Substitutions in an antibody Fv modelled against a Diversisporales SAM domain-containing protein

The target is a SAM domain-containing protein from Diversisporales fungi, possibly one domain of a longer chain. Its site joins the N-terminal loop, the helical surface around Glu8, His9 and Phe21, and the C-terminal stretch from Lys79 onward. All structures and binding effects described here come from computation, and none is measured.

Target sequence: MSNLPTVEHVKTWSQEDVKIFLQNNKIELDLEDKDIEILYNQKVKGSNFFDFTITDFKRWKIPLKPAKKIVKLIKDIQKESTIVIGK

Starting Fv: VH: QVHLVQSGSELKKPGASVKVSCKASGYTEIDRFLKWVRQAPGQGLEWMGWIDLETGKPAYAQGFTGRFVFSLDTSVDTAFLEISSLKTEDTGIYYCATRVLSYSGSTRFYYYSTEVWGRGTLVTVSS VL: QSVLTQPPSASGTPGQSVNISCSGSSSNIGEFNVYWYQQLPGTAPKLLIYRNNVRPSGVPDRFSGSKSDTSASLAISGLRSEDEADYYCATLDSNKNQVLFGGGTKLTVL

Predicted structure:
């Protein structure tokens, strides 16, 4: 993925915005439409996008490969910041 | 396009104070955080910290938690660096910098594209 | 001494290639993205590379970045006299909770 969204912009995303983002990146993330629908039904949106772990995705029955790619993407977006956000 | 316009050079004596300004001008979206960087004569770059342009809350790097104050005046889109009790070792060029945001219509999000720096403000502290 | 270690100088002749190293640790380069800055004499620094190997618009493709383990490298191919400048690496450090700059490398084009 050549361009990454900013943390601050992602935090403003609705469920629909996240769904559109995942749809636009389906192939790179190895996602299927059913996986994206699962994430939508779990109320995945910008305000909670950075909180999910591999364990959460496993609980929701997202396949391991796309789950790992989503976790890596979350980390890559956060690494774009030039500041360290405290816990 | 965006530019960071910094105030002119300052000549001060030890013990005085100085206030350097950094004004954002232009219509391009910029990062929420604005950074300050010092460069002593003939030396490398030194990270001083940042200020959150939305809240006005600063954060300071180690070694800059005392006499250095970052602030904002949002009415004129200007950030400030104030150095009190100036010492000769405070002599240097002080830069402000921030990341530039671009929008991708095809992906519908803002992303970091480059970084804009002010031209720097020379502060000379001499007896 | 800088936590991020760069050679203090580098040199090459026009048309050649040069690499500028940046050595850090697991708490900085090993964990976070590396940035490179070019500072031409008498000017402000300019962002040359971000996210380890990405060029902002307007930076020639003869500049490239890479990172492996706890080290990063800036490669400049097809050297030109206008590349004569100081070059700095930068990254976050989780122990210091702040951005660090390398000590800088003065590149001379002979």
């Amino acid at each position: 993925m050549s361009n990454l969204p900013t943390v601050e912009h992602v935090k403003t995303w609705s469920q629909e915005d996240v769904k559109i983002f995942l749809q636009n990146n389906k192939i790179e993330l190895d996602l299927e439409d059913k996986d994206i629908e699962i994430l939508y039904n779990q109320k995945v949106k910008g305000s909670n996008f950075f909180d999910f772990t591999i364990t959460d995705f496993k609980r929701w029955k997202i396949p391991l490969k796309p789950a790992k790619k989503i976790v890596k993407l979350i980390k890559d977006i956060q690494k774009e910041s030039t500041i360290v956000i405290g816990k | 396009q965006v530019h960071l316009v910094q105030s002119g050079s300052e000549l001060k004596k030890p013990g005085a104070s100085v206030k350097v300004s950094c004004k954002a001008s232009g219509y391009t979206e910029i990062d929420r955080f604005l950074k300050w960087v010092r460069q002593a004569p003939g030396q490398g770059l030194e990270w001083m910290g940042w200020i959150d342009l939305e809240t006005g809350k600063p954060a300071y790097a180690q070694g800059f938690t005392g006499r250095f104050v970052f602030s904002l005046d949002t009415s004129v889109d200007t950030a400030f660096l104030e150095i009190s009790s100036l010492k000769t070792e405070d002599t240097g060029i002080y830069y402000c910098a921030t990341r530039v945001l671009s929008y991708s219509g095809s992906t519908r999000f803002y992303y970091y594209s480059t970084e804009v720096w002010g031209r720097g403000t020379l502060v000379t502290v001499s007896s | 001494q800088s936590v991020l270690t760069q050679p203090p100088s580098a040199s090459g002749t026009p048309g050649q290639s040069v690499n500028i190293s940046c050595s850090g640790s697991s708490s900085n380069i090993g964990e976070f993205n590396v940035y490179w800055y070019q500072q031409l004499p008498g000017t402000a620094p300019k962002l040359l590379i971000y996210r380890n190997n990405v060029r902002p618009s307007g930076v020639p493709d003869r500049f490239s970045g890479s990172k492996s383990d706890t080290s990063a490298s800036l490669a400049i191919s097809g050297l030109r006299s206008e590349d004569e400048a100081d070059y700095y690496c930068a990254t976050l450090d989780s122990n210091k909770n702040q951005v660090l700059f390398g000590g800088g490398t003065k590149l001379t084009v002979l």

Numbering is sequential along each chain; H: and L: mark the binder's heavy and light chains, and unprefixed residues belong to the target. At the start, CDR-H3 lies along the N-terminal region, H:Arg32 pairs with Glu8, L:Arg51 pairs with Glu80, and H:Phe33, H:Trp50 and L:Leu92 meet Ile83. Each mutant is compared with the parent, the best design up to that point.

Mutant 1, H:R32S with L:Y35L, scores below the parent. H:Arg32 in CDR-H1 supplies the salt bridge to Glu8, and L:Tyr35 in CDR-L1 hydrogen-bonds to the Glu80 backbone. Serine lacks the charge and leucine the hydroxyl, so either loss could matter, but the mutant cannot be placed reliably on the target.

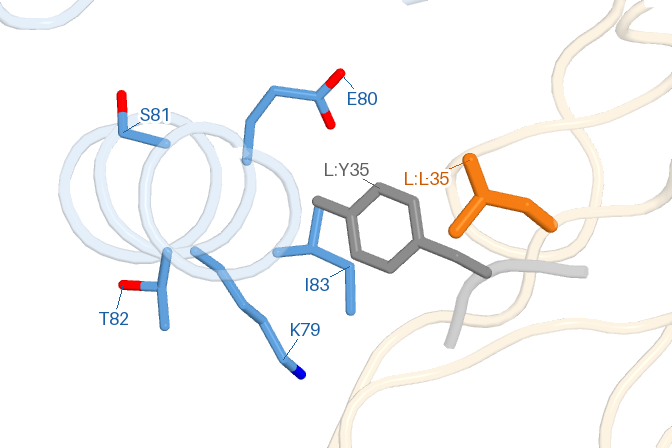
L:Y35L beside Lys79 to Ile83, with the old side chain gray, the new one orange and target residues blue. Only one of the repeated predictions is pictured each time, with dashes for its possible hydrogen bonds; some don't hold up in repeat predictions, and the text doesn't count them.

Mutant 2 combines H:Y110Q, H:Y111I, L:N33V and L:Y35W, and is a far poorer predicted binder. In the parent, H:Tyr110 and H:Tyr111 of CDR-H3 rest against His9 and Asn3, while L:Asn33 and L:Tyr35 bond to the backbone of Lys79 and Glu80. The mutant's placement is uncertain, plausibly because aromatic surface and polar anchors are altered together.

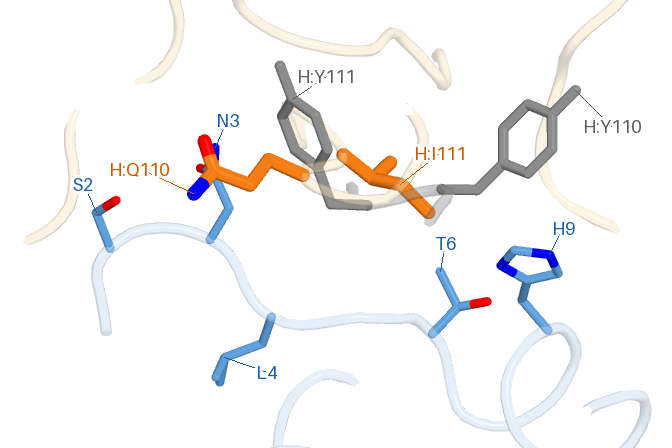
H:Y110Q and H:Y111I, overlaid on the parent's pose, near Asn3, Thr6 and His9.

Mutant 3 carries H:F33G, H:Y111F, L:F32Q and L:K96Q, and ranks far higher. Without its hydroxyl, H:Phe111 extends from Asn3 over Leu4 and Pro5, a patch that H:Phe109 vacates and that should suit a nonpolar ring. H:Gly33 gives up the contact with Ile83, L:Gln32 grazes Lys79, and position L:96 remains away from the target.

The pose also shifts: H:Arg99 forms a salt bridge with Glu80, H:Leu101 meets Thr6 and H:Thr107 meets Asn24. Removing the H:Phe33 ring may permit this reseating, although no substitution is tested alone. All four pass into the new parent.

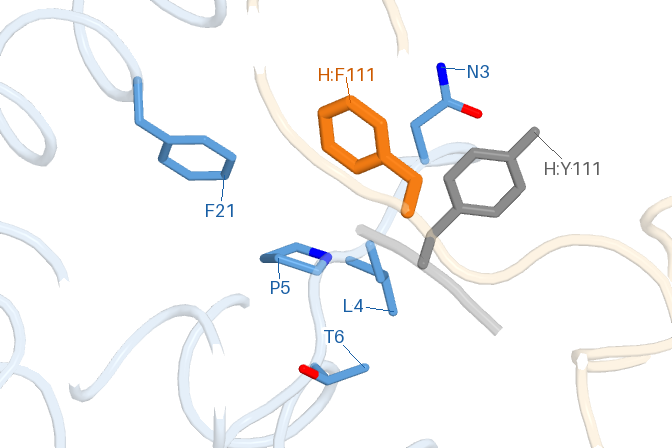
H:Y111F beside Asn3, Leu4, Pro5, Thr6 and Phe21.

Mutant 4, H:Y110L with H:Y112W, is predicted to be strongly deleterious. H:Leu110 still meets His9. H:Tyr112 covers Leu4, Pro5, Thr6 and Glu80 and hydrogen-bonds to Ser81, whereas tryptophan keeps only the Glu80 contact and a backbone bond to Leu4. H:Leu101 also leaves Thr6. Despite gains elsewhere, the larger indole appears to fit poorly between the target's terminal segments.

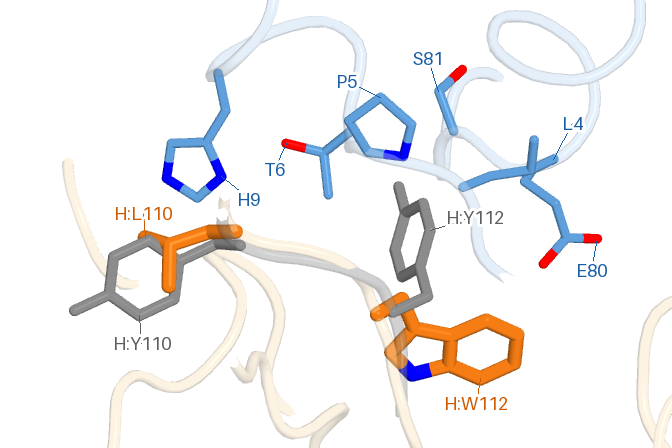
H:Y112W and H:Y110L near Leu4, Pro5, Thr6, His9, Glu80 and Ser81.

Mutant 5 repeats H:Y110L and H:Y112W with H:T107G and H:F111L, and ranks lower than the parent. H:Trp112 shows the same losses and H:Gly107 leaves Asn24, while H:Leu111 retains Asn3, Leu4 and Pro5. The deficit is smaller than in mutant 4, perhaps because H:Arg108 reaches Ile20 and H:Asp31 moves away from the like-charged Glu8.

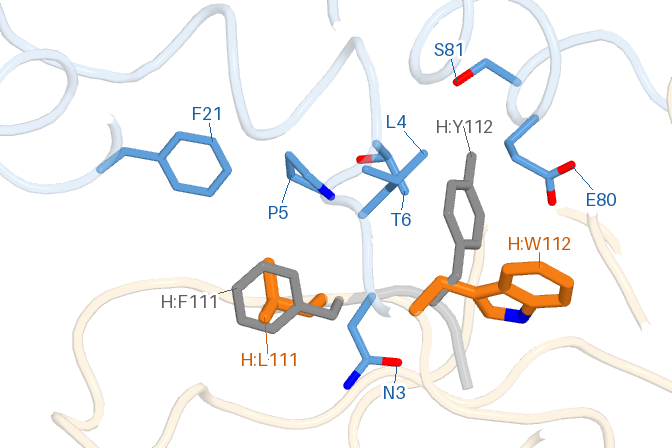
H:Y112W and H:F111L near Asn3 to Thr6, Phe21, Glu80 and Ser81.

With H:L101F, H:F109I, H:F111L and L:N97R, mutant 6 scores far below the parent. H:Ile109 keeps the neighbours of phenylalanine (Trp13, Asp17, Ile20 and Phe21), H:Leu111 does likewise, and H:Phe101 adds His9 to Thr6. L:Arg97 in CDR-L3 only brushes the C-terminal tail. Contacts lapse between H:Arg32 and Glu8, H:Thr107 and Asn24, and H:Tyr112 and Leu4. Smaller aliphatic groups may fill the aromatic patch less well, but the contacts do not fully account for so large a drop.

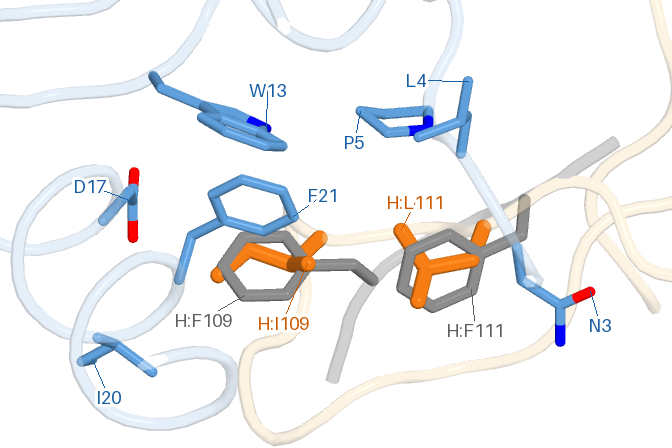
H:F109I and H:F111L near Leu4, Pro5, Trp13, Ile20 and Phe21.

Mutant 7 introduces H:L101I and H:T107V, and ranks much lower. H:Ile101 retains only a marginal contact with Thr6, and H:Val107 loses Asn24. H:Phe109 slides from Asp17 toward Asn3, Leu4 and Pro5, and H:Arg32 no longer lies against Glu8. Although conservative, these substitutions seem to disturb how CDR-H3 sits, possibly through the branching of isoleucine close to the backbone.

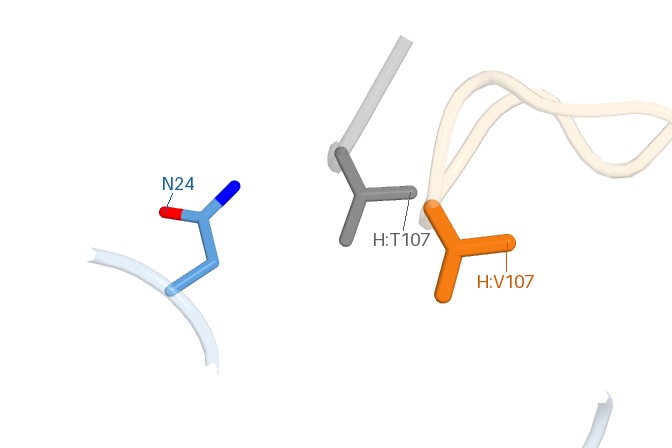
H:T107V beside Asn24.

The set in mutant 8, H:R32I, H:T107D, H:F109Q and L:Y50F, is predicted to be highly deleterious. No dependable complex emerges. Isoleucine cannot pair with Glu8, and glutamine puts a polar amide where H:Phe109 lies against Trp13, Ile20 and Phe21; both are likely costs. Aspartate adds a charge near Asn24, while the framework residue L:Tyr50 has little contact to lose.

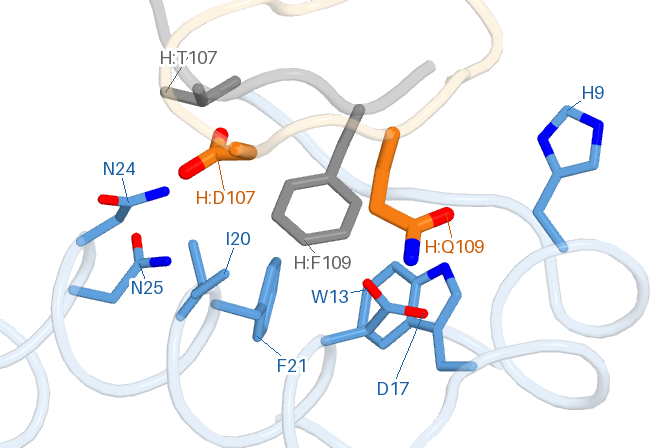
H:F109Q and H:T107D, overlaid on the parent's pose, near Trp13, Ile20, Phe21 and Asn24.

Mutant 9, L:R51L with L:V99A, is a poorer predicted binder. L:Arg51 in CDR-L2 hydrogen-bonds to the backbone of Met1 and Ser2. Leucine preserves the contacts with Leu4 and Glu80 but cannot make those bonds, and H:Phe111 loses Pro5. Since L:Val99 only skims Ile83, a loosened hold on the N-terminus is the likelier explanation.

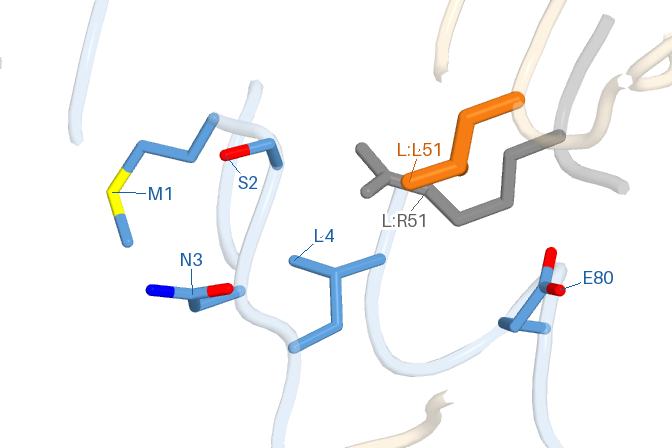
L:R51L beside Met1 to Leu4 and Glu80.

Mutant 10, H:W50L with L:L92R, scores above the parent. In CDR-L3, L:Leu92 touches Ile83, whereas arginine hydrogen-bonds to the backbone of Lys79 and Ser81 and meets Ile85. Carbonyl groups at the end of a helix are natural partners for its positive side chain. In CDR-H2, the smaller H:Leu50 exchanges Val84 for Ile85, while H:Arg32 and H:Asp52 pick up Ile83 and H:Asp31 bonds to Thr82. The tail seems to settle differently, and both substitutions are carried forward.

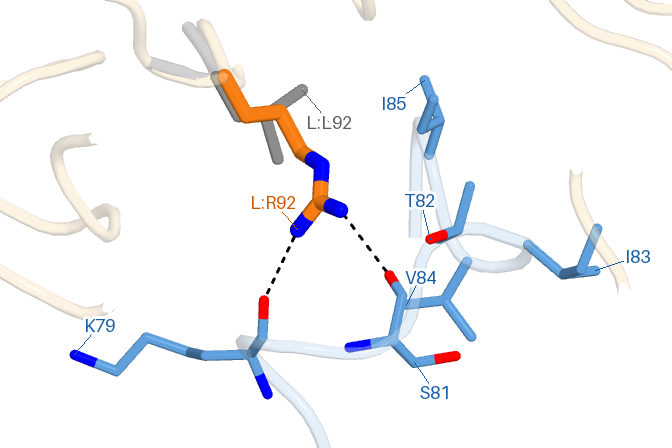
L:L92R beside Lys79 and Ser81 to Ile85.

Mutant 11 makes H:R108V, H:F111I, L:N33E and L:N97I, and ranks far lower. Its binding mode is unresolved. In the parent, L:Asn33 hydrogen-bonds to Glu80, so glutamate there could be repelled, and isoleucine may not span Asn3, Leu4, Pro5 and Phe21 as H:Phe111 does. H:Arg108 and L:Asn97 make only peripheral contacts in this parent.

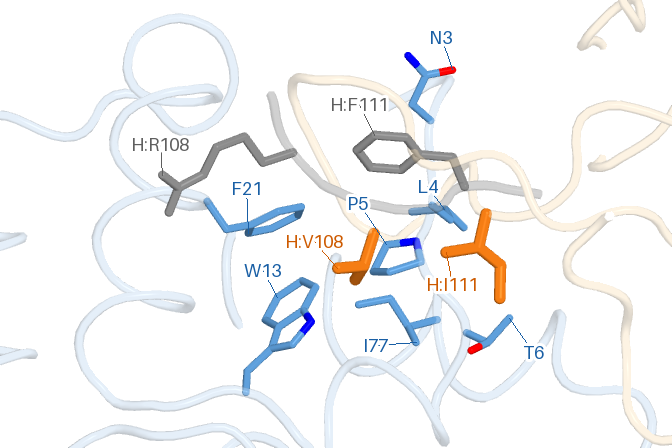
H:F111I and H:R108V, overlaid on the parent's pose, near Asn3 to Thr6, Trp13 and Phe21.

In mutant 12, the combination of H:E29L, H:K57E and H:T107G is predicted to be beneficial. H:Lys57 in CDR-H2 has no lasting contact, whereas glutamate forms a salt bridge with Lys87. H:Leu29 and H:Gly107 surrender hydrogen bonds to His9 and Asn24, respectively, but the H:Tyr110 backbone gains one to His9. The new charge pair is a plausible, though not isolated, source of the gain, and the Asn24 contact appears dispensable. This mutant becomes the parent.

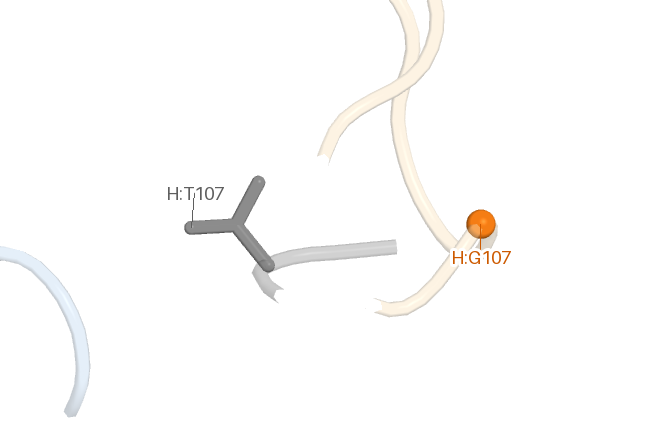
H:T107G, with the old binder overlaid on the new pose and no target residue close enough to be drawn.

Mutant 13, H:R99K with L:Y35F, scores well below this parent, by a large margin. Both original residues engage Glu80, H:Arg99 through a salt bridge and L:Tyr35 through a hydrogen bond. Lysine keeps the charge but not the guanidinium geometry, and phenylalanine drops the hydroxyl. The complex is no longer modelled with confidence, suggesting that Glu80 needs precisely placed donors.

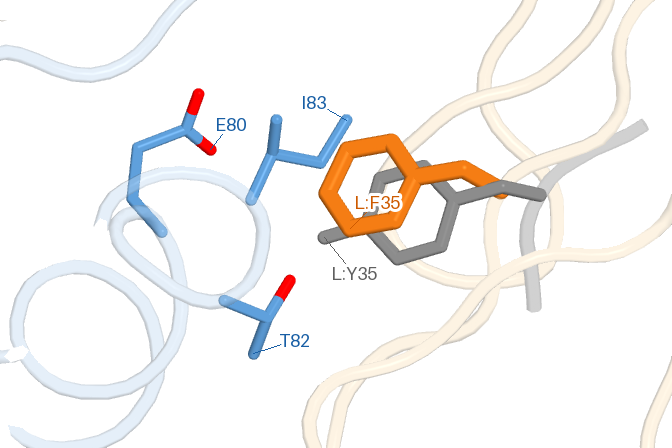
L:Y35F beside Glu80, Thr82 and Ile83.

Mutant 14, bearing H:R32Y, H:D52N, H:R99S and L:V99I, is a much poorer predicted binder. It too lacks a trustworthy pose. H:Asp52 and L:Val99 have no persistent target contact in the parent, so suspicion falls on the removal of the arginines that pair with Glu8 and Glu80.

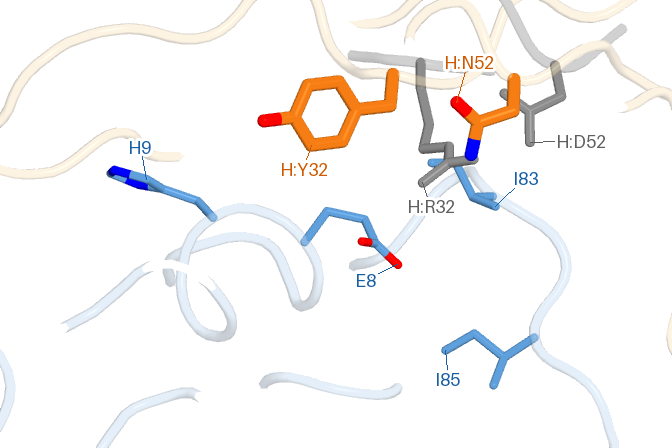
H:R32Y and H:D52N near Glu8, His9, Ile83 and Ile85.

For mutant 15, H:L50V, H:R99Y and H:Y112L together are predicted to be severely deleterious. H:Tyr99 meets Thr82 in place of the Glu80 salt bridge, H:Leu112 loses the backbone bond to Leu4 and most of the tyrosine's coverage, and H:Val50 falls short of Ile85. The pairing of H:Arg32 with Glu8 and the contact of H:Leu101 with Thr6 also disappear, consistent with a general loosening of the interface.

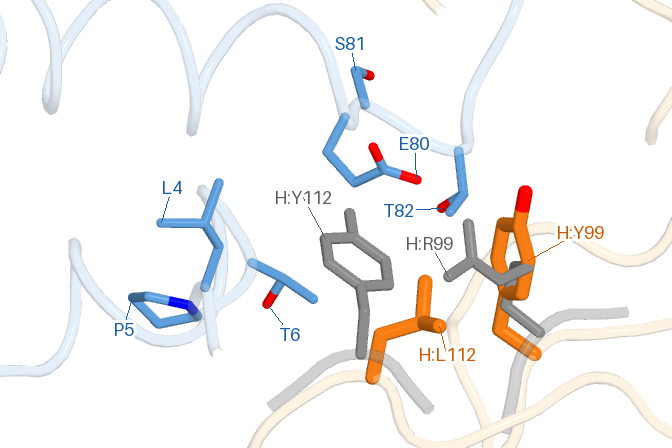
H:Y112L and H:R99Y near Leu4 to Thr6 and Glu80 to Thr82.

Mutant 16, H:R32N with H:F111L, ranks far below the parent. Its position on the target is ill defined. Leucine at H:111 keeps its contacts in mutants 5 and 6, which points toward the lost Glu8 salt bridge, although H:Phe111 now also reaches Phe21 and may contribute.

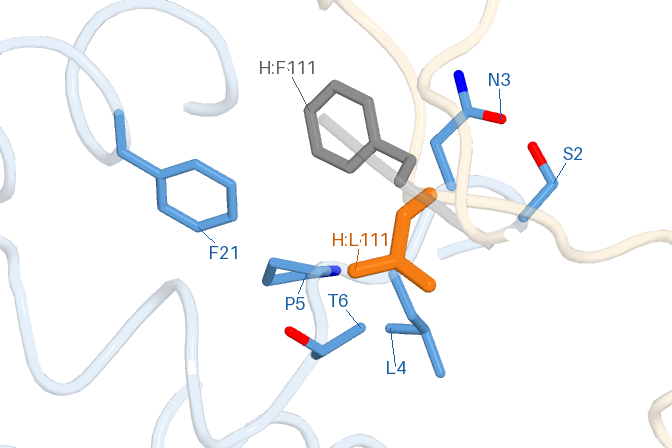
H:F111L, overlaid on the parent's pose, near Ser2 to Thr6 and Phe21.

Mutant 17, H:D52W with H:R99Q, also scores far lower, and yields no credible pose. Neutral glutamine cannot reproduce the salt bridge of H:Arg99 with Glu80. Tryptophan adds considerable bulk at a position with no stable target contact and may crowd its surroundings.

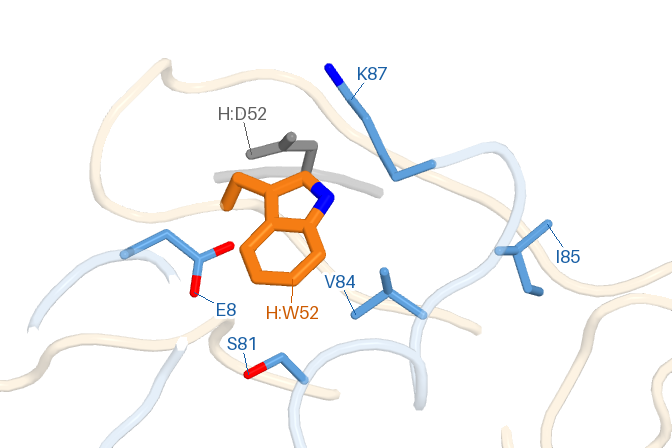
H:D52W near Glu8, Ser81, Val84, Ile85 and Lys87.

The best design overall is mutant 12, which ranks far above the starting Fv and has a confidently predicted interface. It carries H:E29L, H:F33G, H:W50L, H:K57E, H:T107G, H:Y111F, L:F32Q, L:L92R and L:K96Q. In this model, H:Arg108 pairs with Asp17 and L:Arg51 with Asp76, while L:Arg92 lies against Val84 without the backbone bonds seen in mutant 10.

Final Fv: VH: QVHLVQSGSELKKPGASVKVSCKASGYTLIDRGLKWVRQAPGQGLEWMGLIDLETGEPAYAQGFTGRFVFSLDTSVDTAFLEISSLKTEDTGIYYCATRVLSYSGSGRFYFYSTEVWGRGTLVTVSS VL: QSVLTQPPSASGTPGQSVNISCSGSSSNIGEQNVYWYQQLPGTAPKLLIYRNNVRPSGVPDRFSGSKSDTSASLAISGLRSEDEADYYCATRDSNQNQVLFGGGTKLTVL

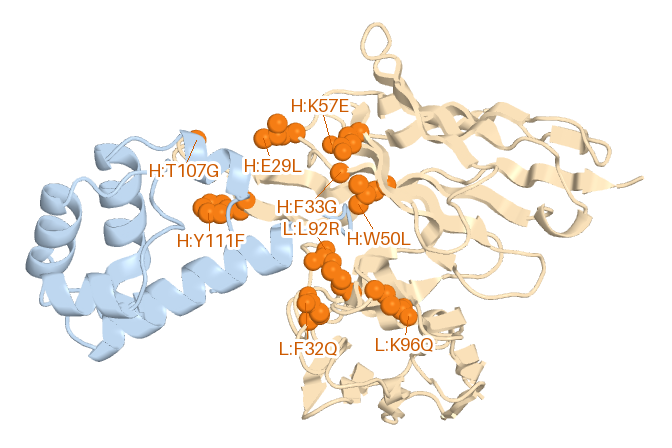
The final complex, with the target pale blue, the binder pale orange and side chains that differ from the start as orange spheres.

For this target, the predictions favor an aromatic CDR-H3 surrounded by complementary charges. H:Phe109 covers Trp13, Ile20 and Phe21, H:Tyr110 meets His9, H:Phe111 lies over Asn3 to Pro5, and H:Tyr112 spans Leu4 to Thr6 and Glu80, with H:Leu101 beside Thr6. Arginine is preferred at H:32 for Glu8, at H:99 for Glu80 and at L:51 for the N-terminal backbone and Asp76, with L:Asn33 and L:Tyr35 as further donors to Glu80. The C-terminal tail is best matched by leucine at H:50, arginine at L:92 and glutamate at H:57, with glycine at H:33 nearby.

The predictions argue against replacing H:Arg32, H:Arg99 or L:Arg51, removing donors or adding acid near Glu80, exchanging the CDR-H3 rings for aliphatic or polar groups, and enlarging H:Tyr112 to tryptophan. Because every mutant combines substitutions, each of these positional preferences remains an inference.